Interviewer: The target is a bacterial protein annotated as "RNA signal recognition particle 4.5S RNA", with the sequence: MYIQGFLLAVPEDKKAAYAEVAMRAGHKFREYGVTEIVEAWEDDVQDGKVTDFRMATKAEAGEKIVFSWMIWPDKATAEAAHAKMEGDPFWDMDAMPFDGVRMMWGGFTPLVTMGRD

The starting minibinder is: MRLEHKVPEKFVPVAERAMLVFAKKLKKKDPDIEYSFSYDKKNGEAILKLKNPKESAETVRRKLVFWLFLQYMFLGISSGEVSLDVRAIDDNQ

The predicted pose of the binder on its target:
């Protein structure tokens, strides 16, 4: 099990455009072997004194927090997906529907899991 | 048109490959495009120059940002190592 995580701030008026891109890309990631994708839109994200999700993403006024992940069966499958992505004309001309300069992403190995065996 | 991507020198080979593949994909759809790549070491910027693009600078910038994201993500290059900082300058004004 290998996890890719994403944390970003998306303009609220771009919510539908973001969801549309995430749906199309998600179908391709599933084709490449992703076992689970969650795109979670902010419901209750409070300001903190030391840190919070808005500070972490440098969120601006009118932006909402998106917390997302996708799960691969293993890291080797995720690494092999690069060649599949590069050869796939699906990715021709897709565009980021918002400024992605503040988006964070990275890879994780599970430390503790429950509910997935 | 000029697309400027801030990238650390150690990732220039990855950025160069990604940006040239991107330009080739654009030329497939818009055959009049001519393109070249350079790296500005002083400012830490990978530069893709496009001649005769039909699409707006902002549209091309957003497409390149998405393509760079896919390249870095699938290569295991995290947001702590690179950013998606891309500027587009329309020099056909």
């Amino acid at each position: 099990m290998y996890i890719q995580g994403f944390l970003l701030a998306v303009p609220e008026d771009k919510k539908a455009a973001y969801a549309e891109v995430a749906m199309r890309a998600g179908h391709k990631f599933r084709e490449y072997g992703v076992t689970e994708i969650v795109e979670a839109w902010e419901d209750d994200v409070q300001d903190g004194k030391v840190t919070d999700f808005r500070m972490a993403t440098k969120a601006e006024a009118g932006e909402k927090i998106v917390f997302s992940w996708m799960i691969w069966p293993d890291k080797a499958t995720a690494e092999a997906a690069h060649a599949k992505m590069e050869g796939d004309p699906f990715w021709d001309m897709d565009a980021m529907p918002f400024d992605g300069v503040r988006m964070m992403w990275g890879g994780f190995t599970p430390l503790v899991t429950m509910g997935r065996d | 048109m000029r697309l400027e991507h801030k990238v650390p020198e150690k990732f220039v080979p990855v950025a160069e490959r990604a940006m040239l593949v991107f330009a080739k994909k654009l030329k497939k759809k818009d055959p009049d495009i001519e393109y070249s790549f350079s790296y500005d070491k002083k400012n830490g910027e990978a530069i893709l120059k496009l001649k005769n693009p039909k699409e707006s600078a902002e549209t091309v910038r957003r497409k390149l940002v998405f393509w760079l994201f896919l390249q870095y993500m699938f290569l295991g290059i995290s947001s702590g190592e690179v950013s998606l900082d891309v500027r587009a300058i329309d020099d056909n004004q």

Designer: All structures and binding outcomes here are computed, not measured.

Interviewer: The first trial makes the binder edits p.Arg17Asp and p.Phe66Trp. Arg17 forms a salt bridge with target Glu86; Phe66 lies against target Val21, Trp91 and Asp94 through Met96. Is the pair enhancing, neutral or detrimental?

Designer: Neutral, as predicted, so the start remains the baseline. Asp17 faces a like charge in target Glu86, while Trp66 adds target Ala25. The effects may cancel, or both may be small.

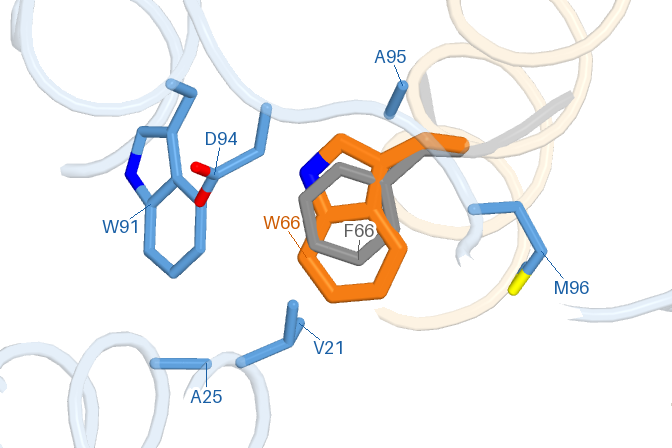
The p.Phe66Trp edit, old side chain gray and new orange, with target residues including Val21, Ala25 and Trp91 in blue. Here and below, any dashes link polar atoms that lie close in one sampled model; the discussion ignores those that don't recur across predictions.

Interviewer: Binder loop residue Pro53 has no lasting target contact. What happens to binding with p.Pro53Val?

Designer: It is predicted to stay put, so the edit is dropped. Valine makes no lasting contact either.

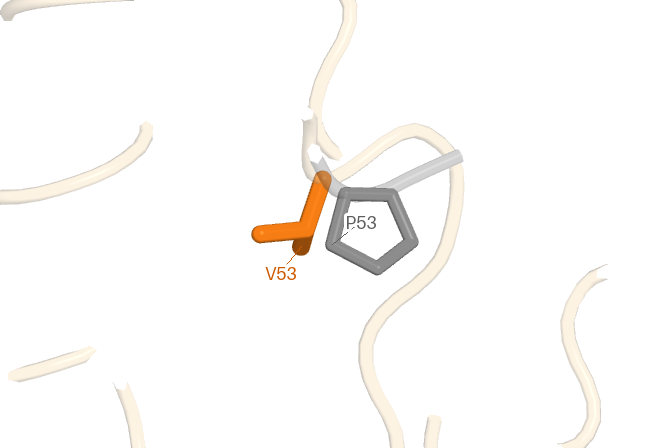
The p.Pro53Val edit, with no target residue close enough to draw.

Interviewer: On the binder's second helix, Phe69 touches target Phe6, Met103 and Trp105, and Leu70 touches target Phe29, Met85 and Trp91. Does it attach better after p.Phe69His and p.Leu70Val?

Designer: No, less well in the model, so both are discarded. His69 keeps its partners, but Val70 loses target Phe29. Among other shifts, binder Arg62 loses its backbone hydrogen bond to target Met96. Histidine's polarity or valine's shorter reach may suit this hydrophobic patch poorly.

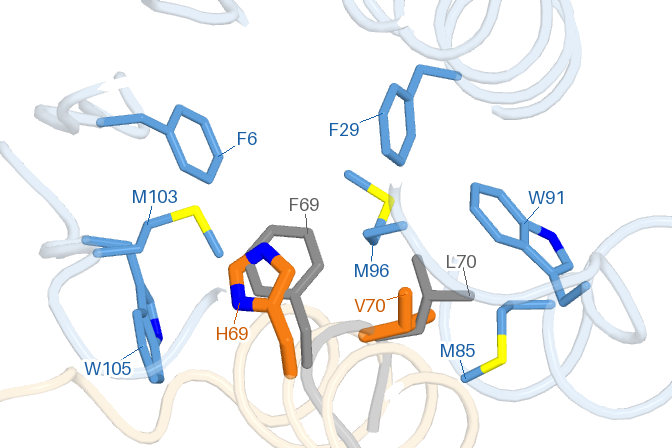
The p.Phe69His and p.Leu70Val edits among target Phe6, Phe29, Met85, Trp91 and Trp105.

Interviewer: Binder Gln71 hydrogen-bonds to target His82. Does p.Gln71Glu tighten or loosen the modelled complex?

Designer: It tightens it and enters the baseline. Glu71 keeps the bond and adds packing against target Met85 and Glu86. A carboxylate may be a better partner for histidine, which with the packing could outweigh repulsion from Glu86.

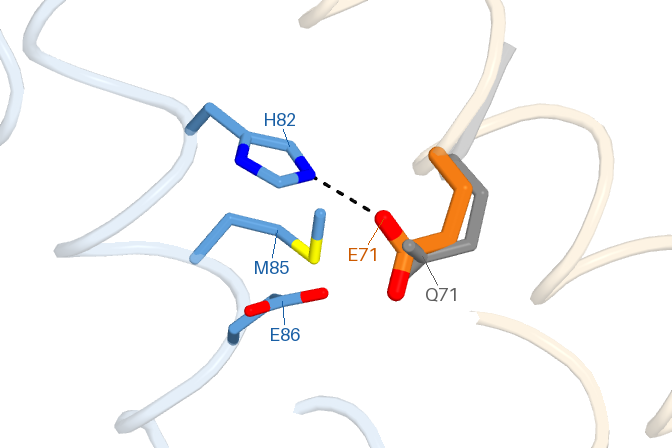
The p.Gln71Glu edit beside target His82, Met85 and Glu86.

Interviewer: Binder Phe74 nestles among target Phe29, Tyr32, Trp72, Ala81, His82 and Met85. Is p.Phe74Tyr beneficial, detrimental or neutral?

Designer: Detrimental in the prediction, so phenylalanine stays. Tyrosine keeps the same neighbours, so contacts don't explain it. Burying a polar hydroxyl may be the cost.

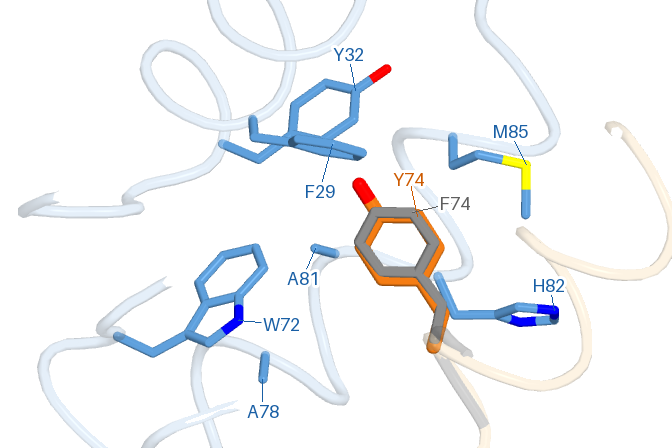
The p.Phe74Tyr edit among target Phe29, Tyr32, Trp72 and His82.

Interviewer: Lys29, on the binder's first helix, grazes target Asp92 and Met93. Does p.Lys29Asn retain, exceed or fall short of baseline binding?

Designer: It retains the predicted binding and isn't adopted. Asn29 only brushes target Asp92, probably too lightly to matter.

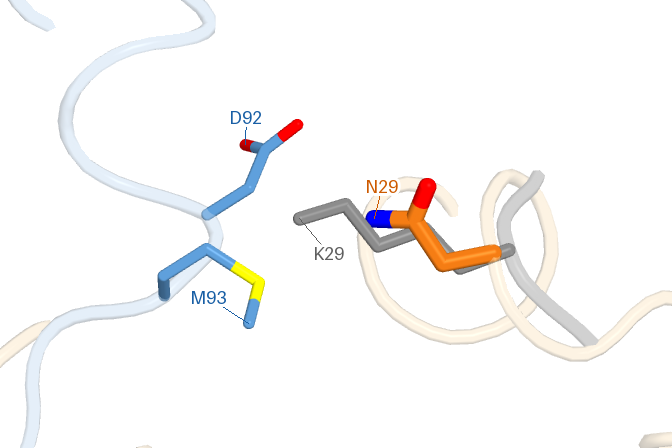
The p.Lys29Asn edit near target Asp92 and Met93.

Interviewer: Binder Lys63 rests on target Ala95, and Leu70 on target Phe29, Met85 and Trp91. How would you classify p.Lys63Arg with p.Leu70Tyr?

Designer: Detrimental to predicted affinity; neither is kept. Arg63 only skims the target, Tyr70 loses target Met85, and binder Arg62 and Val65 lose contacts with target Met96. The bulky ring may displace the helix, though this trial cannot separate the edits.

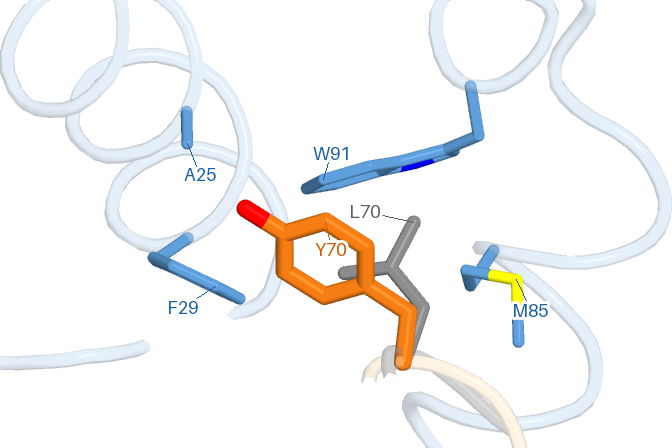
The p.Leu70Tyr edit with target Ala25, Phe29, Met85 and Trp91.

Interviewer: What happens with p.Lys29Glu, replacing the binder lysine that grazes target Asp92 and Met93?

Designer: Predicted binding holds steady, and lysine stays. Glu29 brings a like charge near target Asp92, apparently tolerable at the interface's edge.

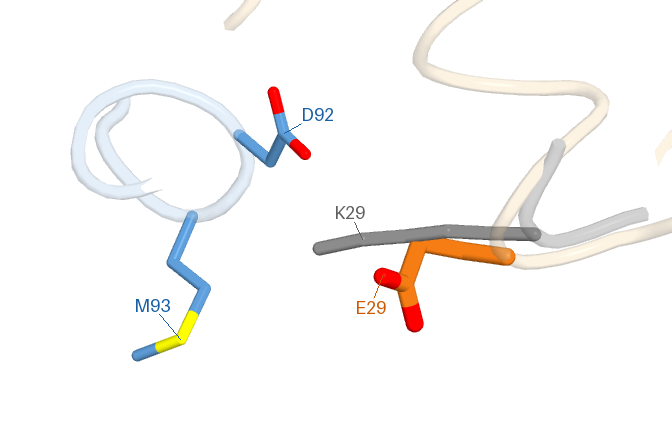
The p.Lys29Glu edit near target Asp92 and Met93.

Interviewer: Binder loop residue Ser79 lies against target Met104 and Trp105, hydrogen-bonding to the latter's backbone through both backbone and side chain. Does p.Ser79Met improve attachment?

Designer: No, predicted attachment is far weaker, so serine stays. Met79 keeps the packing but loses both bonds, and binder Arg62 loses its backbone bond to target Met96. The small hydroxyl side chain probably pins the loop to the target's strand.

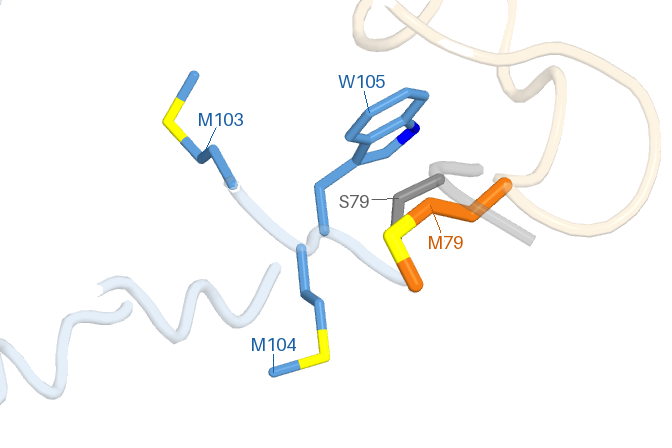
The p.Ser79Met edit beside target Met103, Met104 and Trp105.

Interviewer: Binder Lys25 leans on target Asp92 in a salt bridge, and Val65 touches target Met96. Do p.Lys25Arg and p.Val65Met together tighten or loosen the complex?

Designer: They tighten the modelled complex, and both join the baseline. Arg25 keeps the bridge and adds hydrogen bonds to the backbone of target Glu86 and Asp88. Met65 reaches target Asp99 as well as Met96. Arginine's extra donors, methionine's length, or both could be responsible.

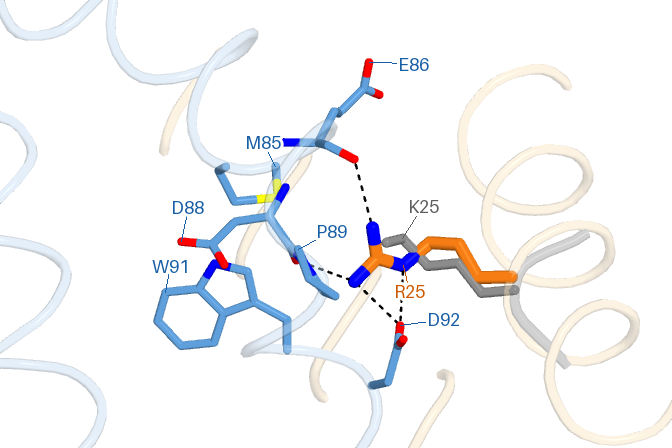
The p.Lys25Arg edit with target Glu86, Asp88 and Asp92.

Interviewer: Which label fits p.Lys63Arg alone, replacing the binder lysine on target Ala95?

Designer: Neutral in the model, so it isn't kept. Arg63 touches target Met93 and bonds to its backbone, while binder Met65 loses target Asp99. This suggests p.Leu70Tyr caused the earlier setback, although the baseline differs.

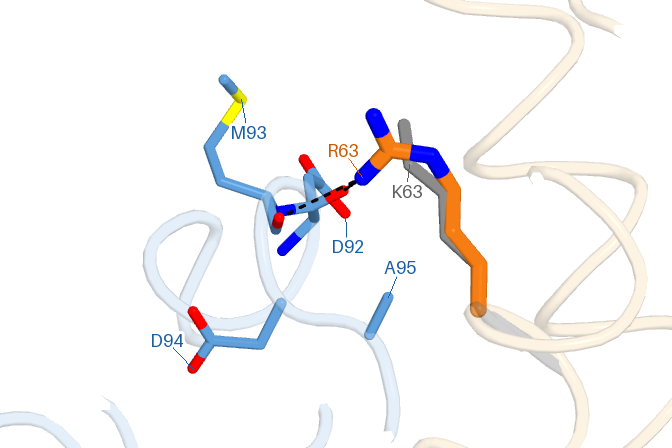
The p.Lys63Arg edit beside target Asp92 through Ala95.

Interviewer: Binder Leu75 contacts target His82, and Asp85 brushes target Val101. How does p.Leu75Pro with p.Asp85Leu compare with the baseline?

Designer: It retains the predicted binding; the baseline stands. Pro75 still meets target His82, and Leu85 settles against target Val101. Proline usually disrupts helices, but may be tolerated near this one's end.

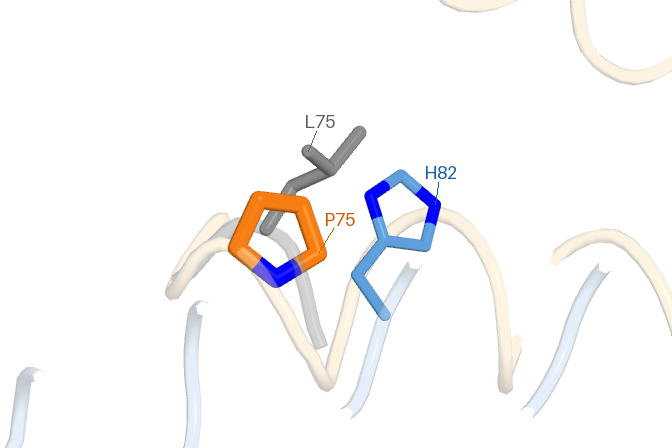
The p.Leu75Pro edit beside target His82.

Interviewer: Binder Arg25 bonds with target Glu86, Asp88 and Asp92, and loop residue Leu84 covers target Gly100 and Trp105. Classify p.Arg25Leu with p.Leu84Ser.

Designer: Strongly detrimental in the prediction; both are rejected. Leu25 loses the hydrogen bonds and salt bridge, Ser84 scarcely reaches its partners, and binder Val82 comes off target Trp105. Either the polar or the hydrophobic loss could dominate.

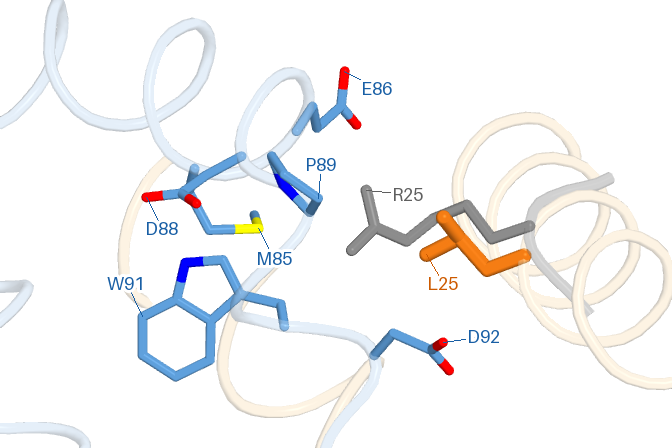
The p.Arg25Leu edit with target Glu86, Asp88 and Asp92.

Interviewer: Binder Phe66 meets target Val21, Trp91 and Asp94 through Met96. What does p.Phe66Leu do to binding?

Designer: It is expected to stay put, and phenylalanine remains. Leu66 loses target Val21 and Trp91 but keeps the Asp94 to Met96 stretch. Since tryptophan is also tolerated, covering that loop may suffice.

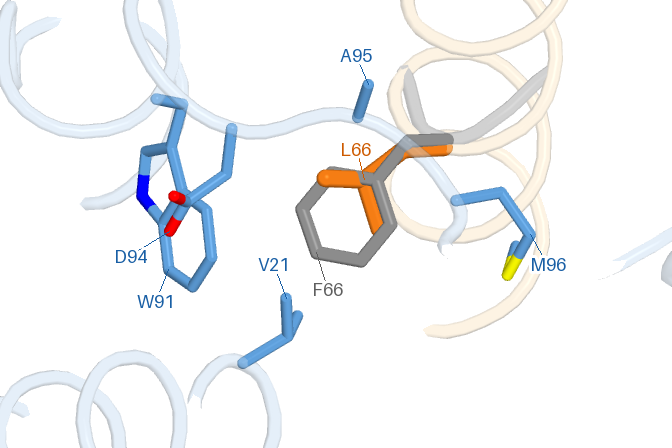
The p.Phe66Leu edit with target Val21, Trp91 and Asp94 through Met96.

Interviewer: Does the binder attach better after p.Leu70Met, where leucine meets target Phe29, Met85 and Trp91?

Designer: No, about as before in the model, so leucine stays. Methionine preserves those contacts, whereas valine and tyrosine each give up a partner. The site seems to favor roughly leucine's size.

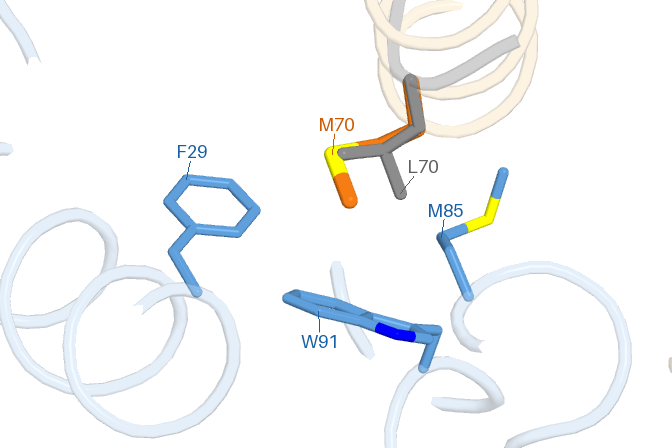
The p.Leu70Met edit among target Phe29, Met85 and Trp91.

Interviewer: The backbone of binder loop residue Ile77 hydrogen-bonds to target Trp105. Does p.Ile77Met tighten or loosen the complex?

Designer: Neither, by prediction, so it is dropped. The bond survives, presumably because it needs no particular side chain. Elsewhere, binder Arg25 trades its salt bridge for a bond to target Trp91's backbone.

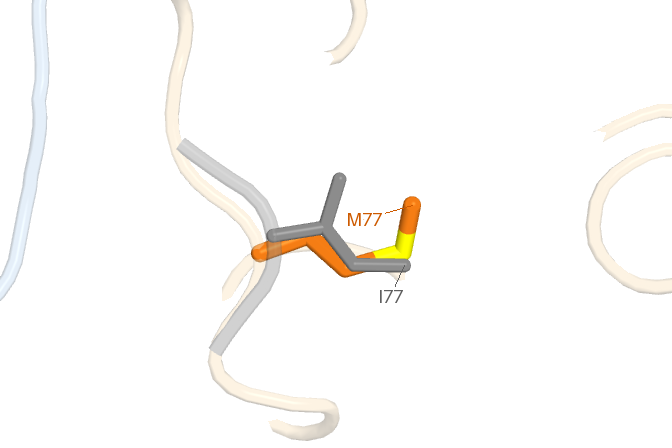
The p.Ile77Met edit, with no target residue close enough to draw.

Interviewer: Binder Glu71 bonds to target His82 and touches target Met85 and Glu86; Tyr72 grazes target Trp105. Choose a label for p.Glu71Asp with p.Tyr72Lys.

Designer: Detrimental, as modelled; neither carries forward. Asp71 keeps the bond and the nearby like charge but loses the packing. Lys72 lies against target Trp105, which binder Val82 leaves. Aspartate's shorter reach or that rearrangement could explain it.

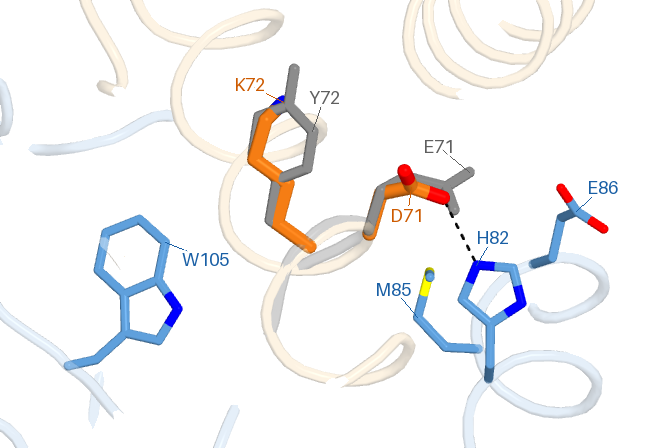
The p.Glu71Asp and p.Tyr72Lys edits with target His82, Met85, Glu86 and Trp105.

Interviewer: Binder loop residue Ser78 lightly touches target Trp105 and Gly106. Does p.Ser78Tyr retain, exceed or fall short of baseline binding?

Designer: It retains the predicted binding and isn't adopted. Tyr78 hydrogen-bonds to target Tyr2 and covers target Trp105 through Gly107, while binder Arg25 again trades away its salt bridge. The contacts don't settle why nothing is gained.

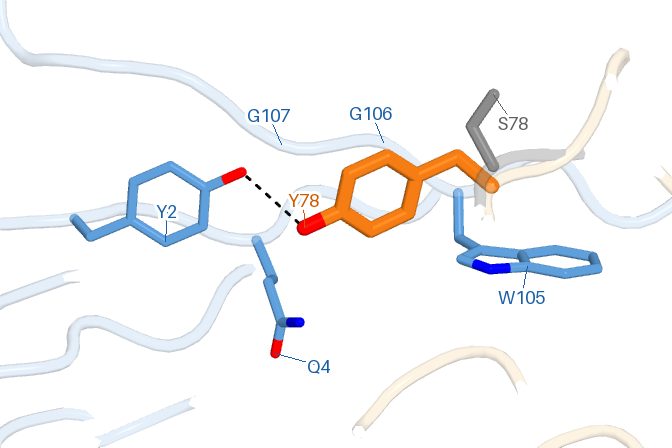
The p.Ser78Tyr edit with target Tyr2, Gln4 and Trp105 through Gly107.

Interviewer: Which design is best overall?

Designer: The one carrying p.Lys25Arg, p.Val65Met and p.Gln71Glu. It is predicted to bind better than the start, with a confidently modelled interface. Its sequence is: MRLEHKVPEKFVPVAERAMLVFAKRLKKKDPDIEYSFSYDKKNGEAILKLKNPKESAETVRRKLMFWLFLEYMFLGISSGEVSLDVRAIDDNQ

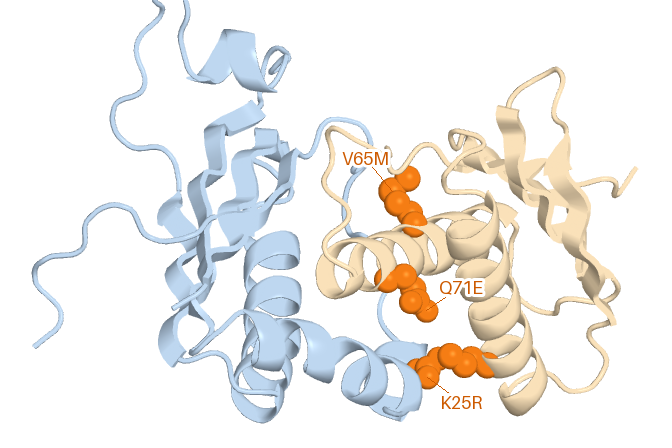
The final complex, target pale blue and binder pale orange, with changed side chains as orange spheres.

Interviewer: What does this target want from a binder?

Designer: The predictions favor a hydrophobic helix face against the target's aromatics and methionines: binder Phe69 and Phe74, leucine or methionine at 70, and a sizeable nonpolar residue at 66. Binder Trp67 and Met73 share that face but are untested. Around it, they favor serine at 79 bonding to target Trp105's backbone, glutamate at 71 beside target His82, and arginine at 25 together with methionine at 65.

They argue against tyrosine at 74, probably tyrosine at 70, and especially methionine at 79. Among paired changes, they disfavor His69 with Val70, Asp71 with Lys72, and above all stripping the contacts of binder Arg25 and Leu84. Extra contacts alone, as at 78, need not improve predicted binding.